# Editing a nanobody against a phage portal protein

How do you grip a surface that is part grease, part charge and part bare backbone? That is the problem posed by this site on a phage portal protein from Eubacterium. Its helices, strands and loop mix methionines and tyrosines with acidic and basic side chains, so a binder has to cover the nonpolar patches while finding partners for the polar groups it buries.

Here is the target, possibly one domain of the protein: MLEGRTKTININEYSKAGDDRICQFYANINSDAPETMDMGRSILNQELYKINRVQAMKDQADFETYVYGIQDEMIAEKNNSQEVTE

And here is our starting nanobody: EVQLVESGGGVVQPGRSLRLSCAASGFTIGFYNMHWVRQAPGKGLEWIGNIFVAGRANYNPSLKSLVTISRDDSTNTLYLQMNSLRAEDTAIYYCARQEGYYFSSSNILRGLDYWGKGTLVTVSS

This is the structural model for those sequences.
Amino acid sequence: MLEGRTKTININEYSKAGDDRICQFYANINSDAPETMDMGRSILNQELYKINRVQAMKDQADFETYVYGIQDEMIAEKNNSQEVTE
Amino acid sequence: EVQLVESGGGVVQPGRSLRLSCAASGFTIGFYNMHWVRQAPGKGLEWIGNIFVAGRANYNPSLKSLVTISRDDSTNTLYLQMNSLRAEDTAIYYCARQEGYYFSSSNILRGLDYWGKGTLVTVSS
């Protein structure tokens, strides 16, 4: 019988203008405590970020939305596992 | 120059509602994770909630039913709506901007780099 399985999800993604990367986004979520995620952004090219700020902000919002979807699923999975009593 | 100016505080009776404003200048408010934090007399800082760039608000579980955070990008202003106020809600209320590393559940106040001066809310009869 298996017990105590955990998993970690790490998400990394870039905002681009043409072939150039502007920002890197990251998130980290653990299945033990999916409500305790970390999420961040690094600006890779300040000049391109200033020029392409509208696109970079749209990409950031899209990244946030994706990460929240994953977090919500992991919280639901944890709650369902805890409801099973047998 | 980055500035955050809170307003809308004052003396209110218990059970009433109040909306606080935070006017931002020197940056675009919708590009940052923005927070509300309060400090009751003689107490430490208490995180109220934040609003992410995508517009999803996230709240301190103990306050979730009493508060709503919103943002108006056209006026560059952050709002805190508080309902059913109690004496324990008496505090200085701050808005704050988060730079870079913009959310960690283990240290929610992490990375708050610019703070307003605060606005005092006193709930009393």

Every complex is a model, and every outcome is predicted from those models rather than measured. Numbering is sequential along each chain, with no antibody scheme. Edits always refer to the binder, and we compare each candidate with the parent sequence, the best design up to that point.

## F31R + R56F

We begin with F31R + R56F, which is computed to be strongly unfavorable. In the parent sequence, F31 in CDR1 rests on target R53 and M57, while R56 in CDR2 lies against target Y68 and forms a salt bridge with D72. The candidate cannot be placed reliably. Charge repulsion near R53 and loss of the bridge are both plausible causes, but we cannot separate them.

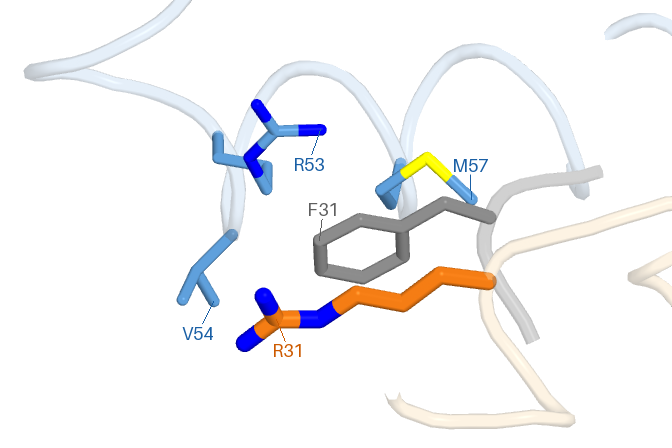
F31R beside target R53, V54 and M57, with the old side chain gray, the new one orange and target residues blue. Here and below, any dashes link polar atoms that lie close in one sampled model; a bond that most other predictions lack is treated as absent in the text.

## V53F

V53F, in CDR2, is expected to reduce affinity sharply. The valine sits against target Q60, with its backbone hydrogen-bonded to E64. No dependable pose emerges with phenylalanine; perhaps the ring is too bulky so close to the helix.

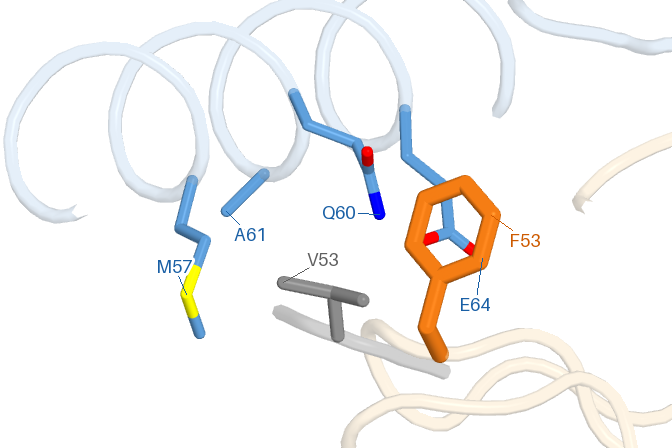
V53F with target M57, Q60, A61 and E64.

## A54P + S105R

With A54P + S105R, predicted affinity is lower. Binder A54 in CDR2 touches target A61 and bonds through its backbone to E64; binder S105 in CDR3 meets the target loop at E35 and T36. The new arrangement is uncertain. Proline has no amide hydrogen to donate, and arginine needs much more room than serine, so either could be responsible.

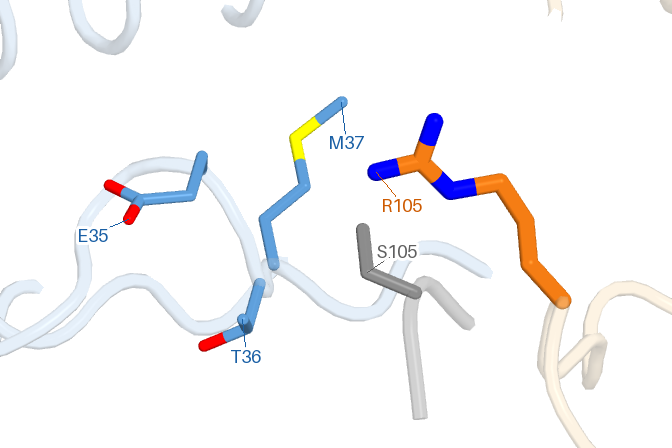
S105R laid onto the parent's pose, near target E35, T36 and M37.

## N33T + Y101V

The pair N33T + Y101V is predicted to boost binding, and we carry both edits forward. In CDR1, N33 has no stable contact, whereas threonine grazes target E64. In CDR3, Y101 only brushes target Y26, M39 and G40, whereas valine settles against G40.

The whole binder also shifts. Its F31 gains a backbone hydrogen bond to target R41, and its R56 gains hydrogen bonding with target Y68, while binder F103, S104 and S105 give up contacts. A smaller residue at 101 may permit this reseating, but neither edit is tested alone.

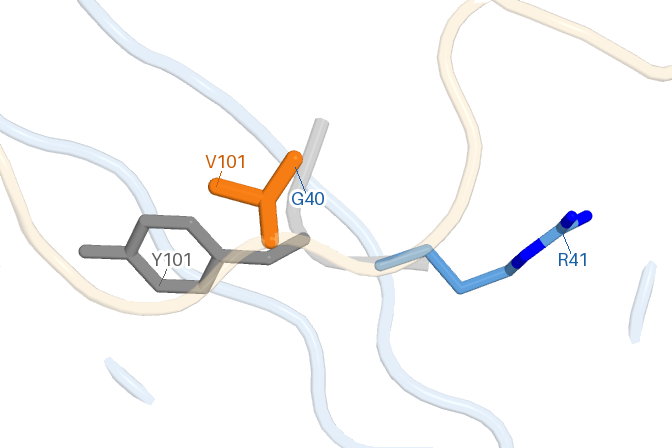
Y101V near target G40 and R41, with the old binder laid onto the new pose.

## R56V

Predicted affinity is far lower with R56V. Consider what this arginine now does along the target helix: it packs against and hydrogen-bonds with Y68, bonds to Q71, and pairs with D72. Valine has neither the reach nor the charge, which may be why the candidate finds no convincing placement.

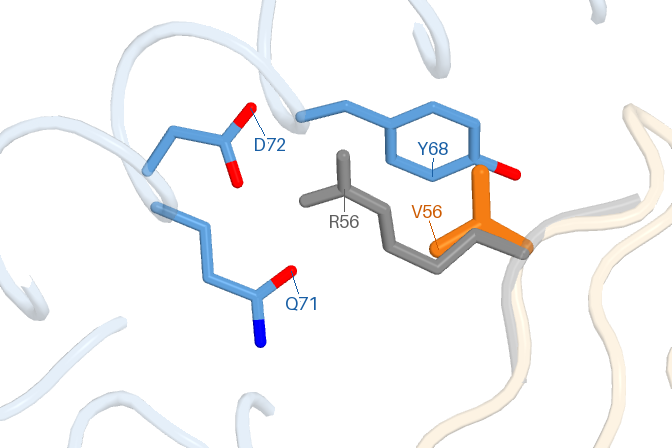
R56V laid onto the parent's pose, with target Y68, Q71 and D72.

## F52L

F52L, also in CDR2, is predicted to diminish binding greatly. The phenylalanine nestles among target M37, M39 and Y68, and with leucine the complex is no longer well defined. Being hydrophobic is apparently not enough; this patch seems to suit a broad, flat ring.

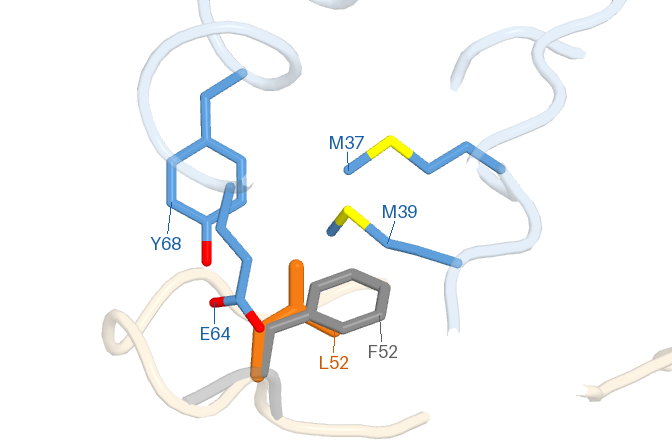
F52L laid onto the parent's pose, among target M37, M39, E64 and Y68.

## Q98R

In CDR3, Q98R is computed to be highly unfavorable. The glutamine hydrogen-bonds to the backbone of target M39. Arginine can donate hydrogen bonds too, but it is longer and charged, and may not fit that spacing. We have no trustworthy pose in which to check.

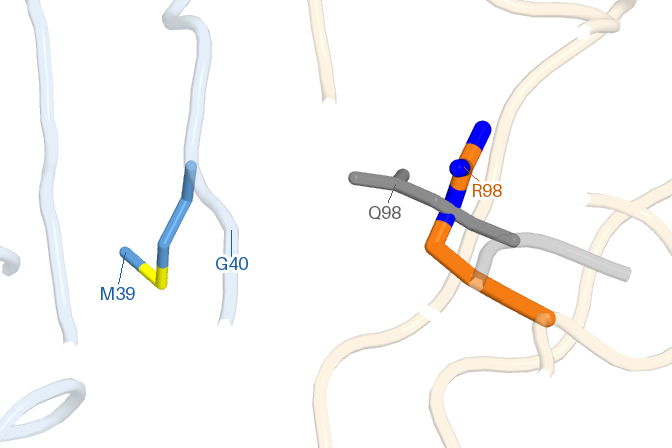
Q98R beside target M39 and G40.

## I108H

Further along CDR3, I108H is expected to reduce affinity severely. The isoleucine makes no lasting contact with the target, yet histidine leaves the binder's placement unresolved. The contacts do not explain this, although an effect on the loop's own shape is possible.

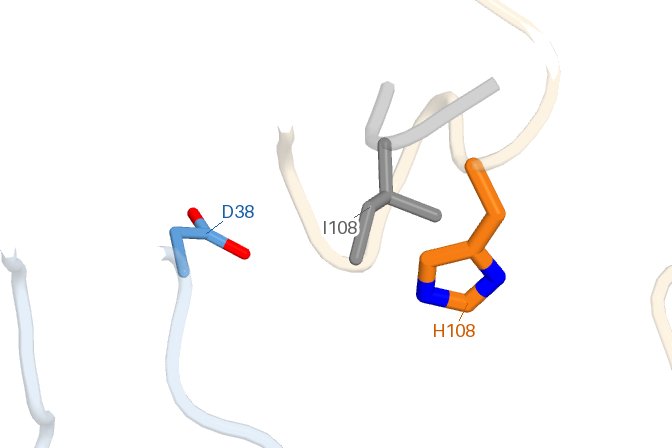
I108H with target D38.

## G100D

G100D, in CDR3, is expected to enhance affinity, and it joins the parent sequence. Glycine scarcely reaches target R41. Aspartate forms a salt bridge with it, packs against target I43, and bonds to I43 backbone to backbone. Meanwhile binder E99 loses its own bridge to R41, which suggests that position 100 is the better place from which to offer that charge.

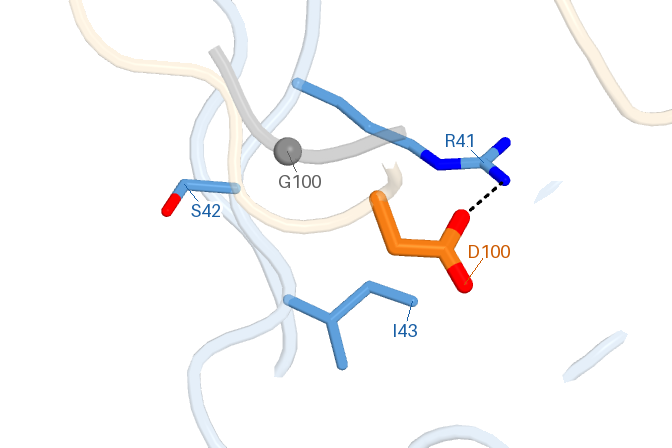
G100D alongside target R41, S42 and I43.

## F52L with D100 in place

On this updated parent sequence, F52L gives a much lower predicted affinity. The ring being replaced still rests on target M37, M39 and Y68, and leucine again yields no reliable complex. The new CDR3 contacts do not appear to compensate.

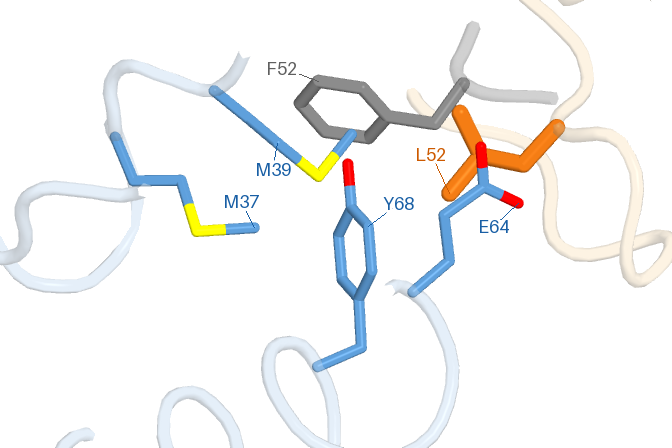
F52L with target M37, M39, E64 and Y68.

## F31D

Back in CDR1, F31D is computed to be favorable, so we keep it. Phenylalanine simply leans on target R53; aspartate makes a salt bridge with it, while preserving the contact with M57 and the backbone hydrogen bond to R41. Complementary charge is the likely gain. That also fits the earlier candidate with arginine here, though it carried a second edit.

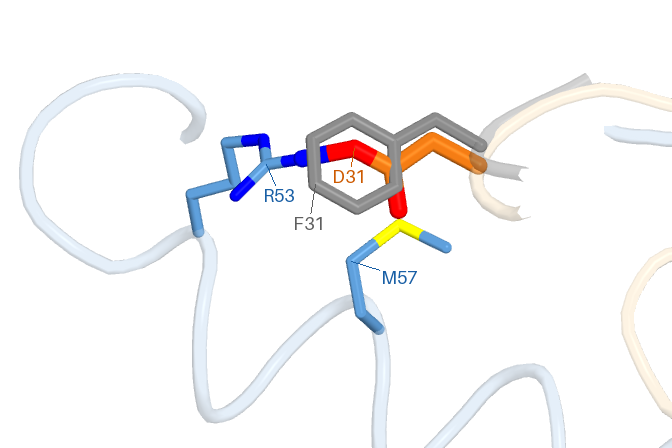
F31D next to target R53 and M57.

## E99G

Predicted affinity is higher with E99G, and this CDR3 edit also stays. Glutamate and glycine alike only skim target R41, and binder W47 loses its contact with target T36, so the contacts offer no clear explanation. Glycine might relax the loop, or remove a surplus negative charge beside binder D100.

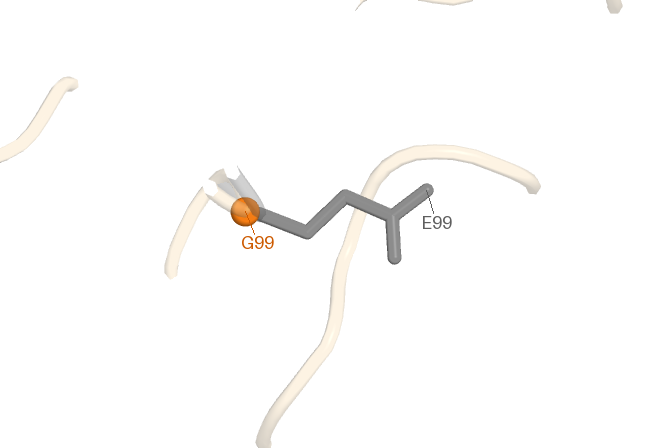
E99G, with no target residue near enough to be drawn.

## N58S

N58S, in CDR2, leaves predicted affinity about the same, and the parent sequence keeps asparagine. That residue touches target T36 and hydrogen-bonds to Q71 and the M37 backbone, while serine merely brushes target E35. Why so little difference? Perhaps those hydrogen bonds only just repay the cost of displacing water.

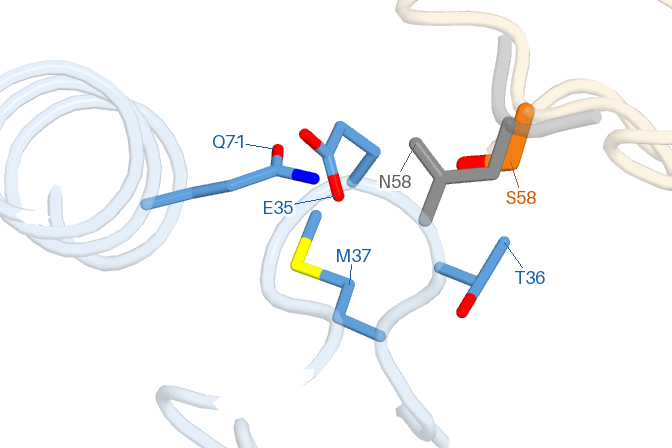
N58S with target E35, T36, M37 and Q71.

## Y102W

Y102W is computed to be roughly neutral and is not carried forward. This CDR3 tyrosine lies across target Y26 and the strand from D38 to R41, hydrogen-bonding to D38 and, through its backbone, to R41 and S42. Tryptophan retains all of this except the packing against M39, so either large, polar aromatic seems to serve.

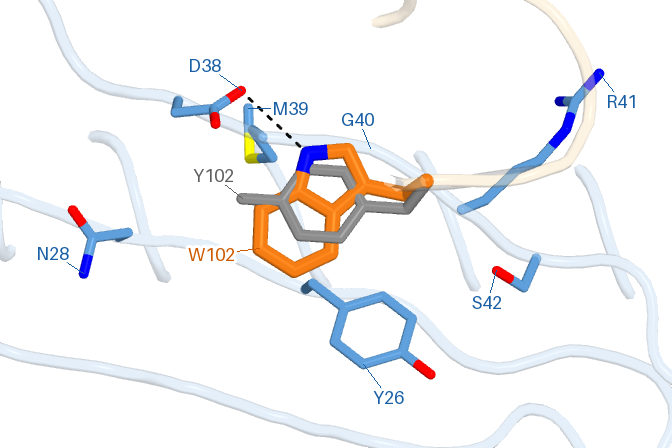
Y102W against target Y26, N28 and D38 through S42.

## F52G

With F52G, binding is predicted to diminish drastically. Glycine gives up the ring's packing on target M37, M39 and Y68, and only grazes E64 and Y68. Its neighbors suffer too: binder A54 comes away from target Y68, binder R56 loses its bond to that residue's backbone, and binder N58 loses its bond to target Q71. The ring probably helps to seat the rest of CDR2.

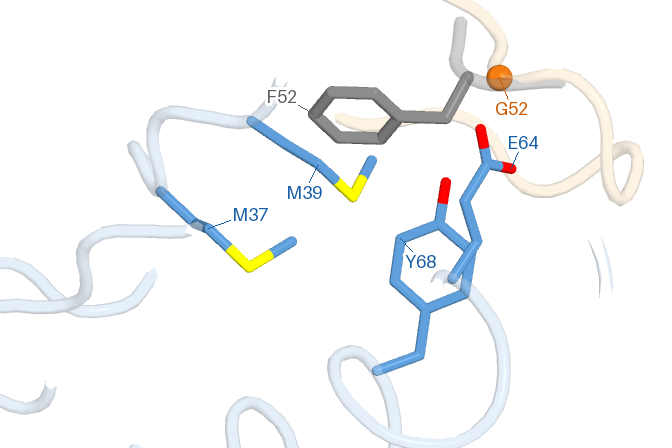
F52G amid target M37, M39, E64 and Y68.

## V53P + D100N

Together, V53P + D100N are expected to reduce affinity by a wide margin. Binder V53 touches target M57 and Q60 and bonds through its backbone to E64, while binder D100 engages target R41 and I43. The candidate has no clear pose. Proline would remove a backbone donor and asparagine the charge for the salt bridge, but we cannot apportion the loss.

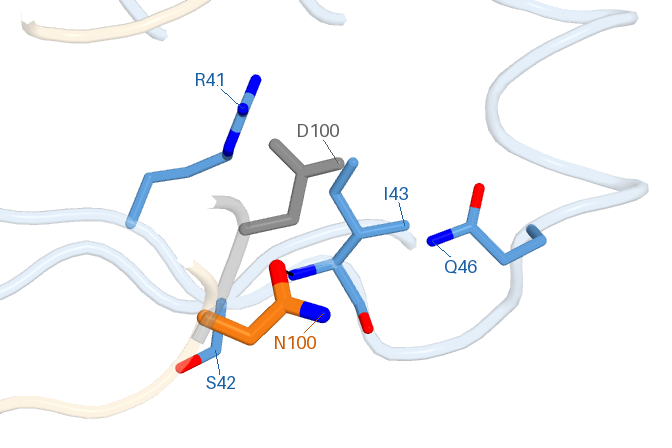
D100N near target R41, S42, I43 and Q46.

## V101E

V101E makes little difference to predicted affinity, so valine remains. In the current pose, either side chain makes only glancing contact with target R41 and S42. An acid near an arginine does not necessarily form a salt bridge, and none appears here.

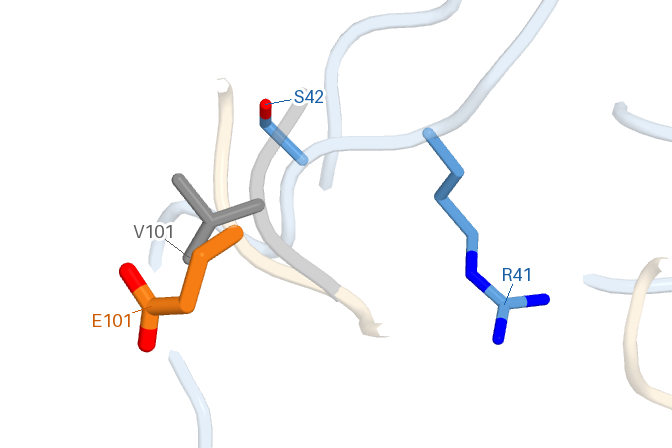
V101E beside target R41 and S42.

## F31D + N33T + E99G + G100D + Y101V

The best design of the series combines these edits. Its predicted affinity is far higher than that of the starting nanobody, and its interface is modelled with confidence.

Here is its sequence: EVQLVESGGGVVQPGRSLRLSCAASGFTIGDYTMHWVRQAPGKGLEWIGNIFVAGRANYNPSLKSLVTISRDDSTNTLYLQMNSLRAEDTAIYYCARQGDVYFSSSNILRGLDYWGKGTLVTVSS

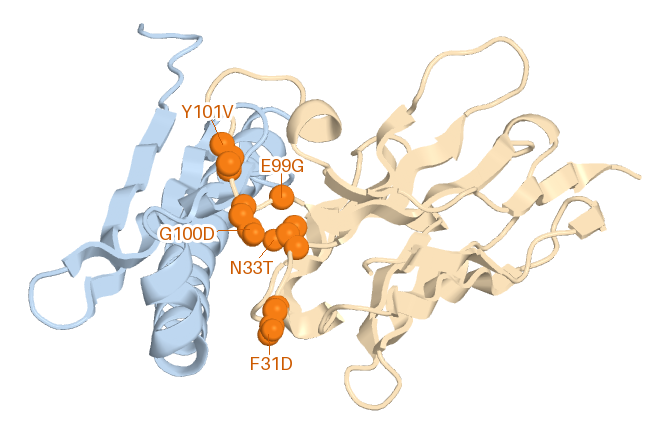
The whole final complex, with the target pale blue, the binder pale orange and side chains that differ from the start as orange spheres.

So what does this target want? Along its helices, the predictions favor a closely fitted CDR2. That means phenylalanine at binder position 52 for the patch formed by target M37, M39 and Y68, compact residues at binder 53 and 54 with backbones free to bond to target E64, and arginine at binder 56 to reach target Y68, Q71 and D72.

Along the strand, they favor glutamine at binder 98 for the backbone of target M39, and tyrosine or tryptophan at binder 102. They also favor well-placed acids: aspartate at binder 31 for target R53, and at binder 100 for target R41. With that aspartate present, glycine is preferred to glutamate at binder 99. Binder T33 and V101 are supported only as a pair, and there is some latitude for serine at 58 or glutamate at 101.

The predictions argue against shrinking binder F52, replacing R56 with a hydrophobic residue, or putting a ring at 53 or arginine at 98. Proline at 53 or 54 and arginine at 31 or 105 are suspect, though each appears only alongside another edit. And be careful with binder I108: a residue with no steady contact of its own can still matter greatly to predicted binding.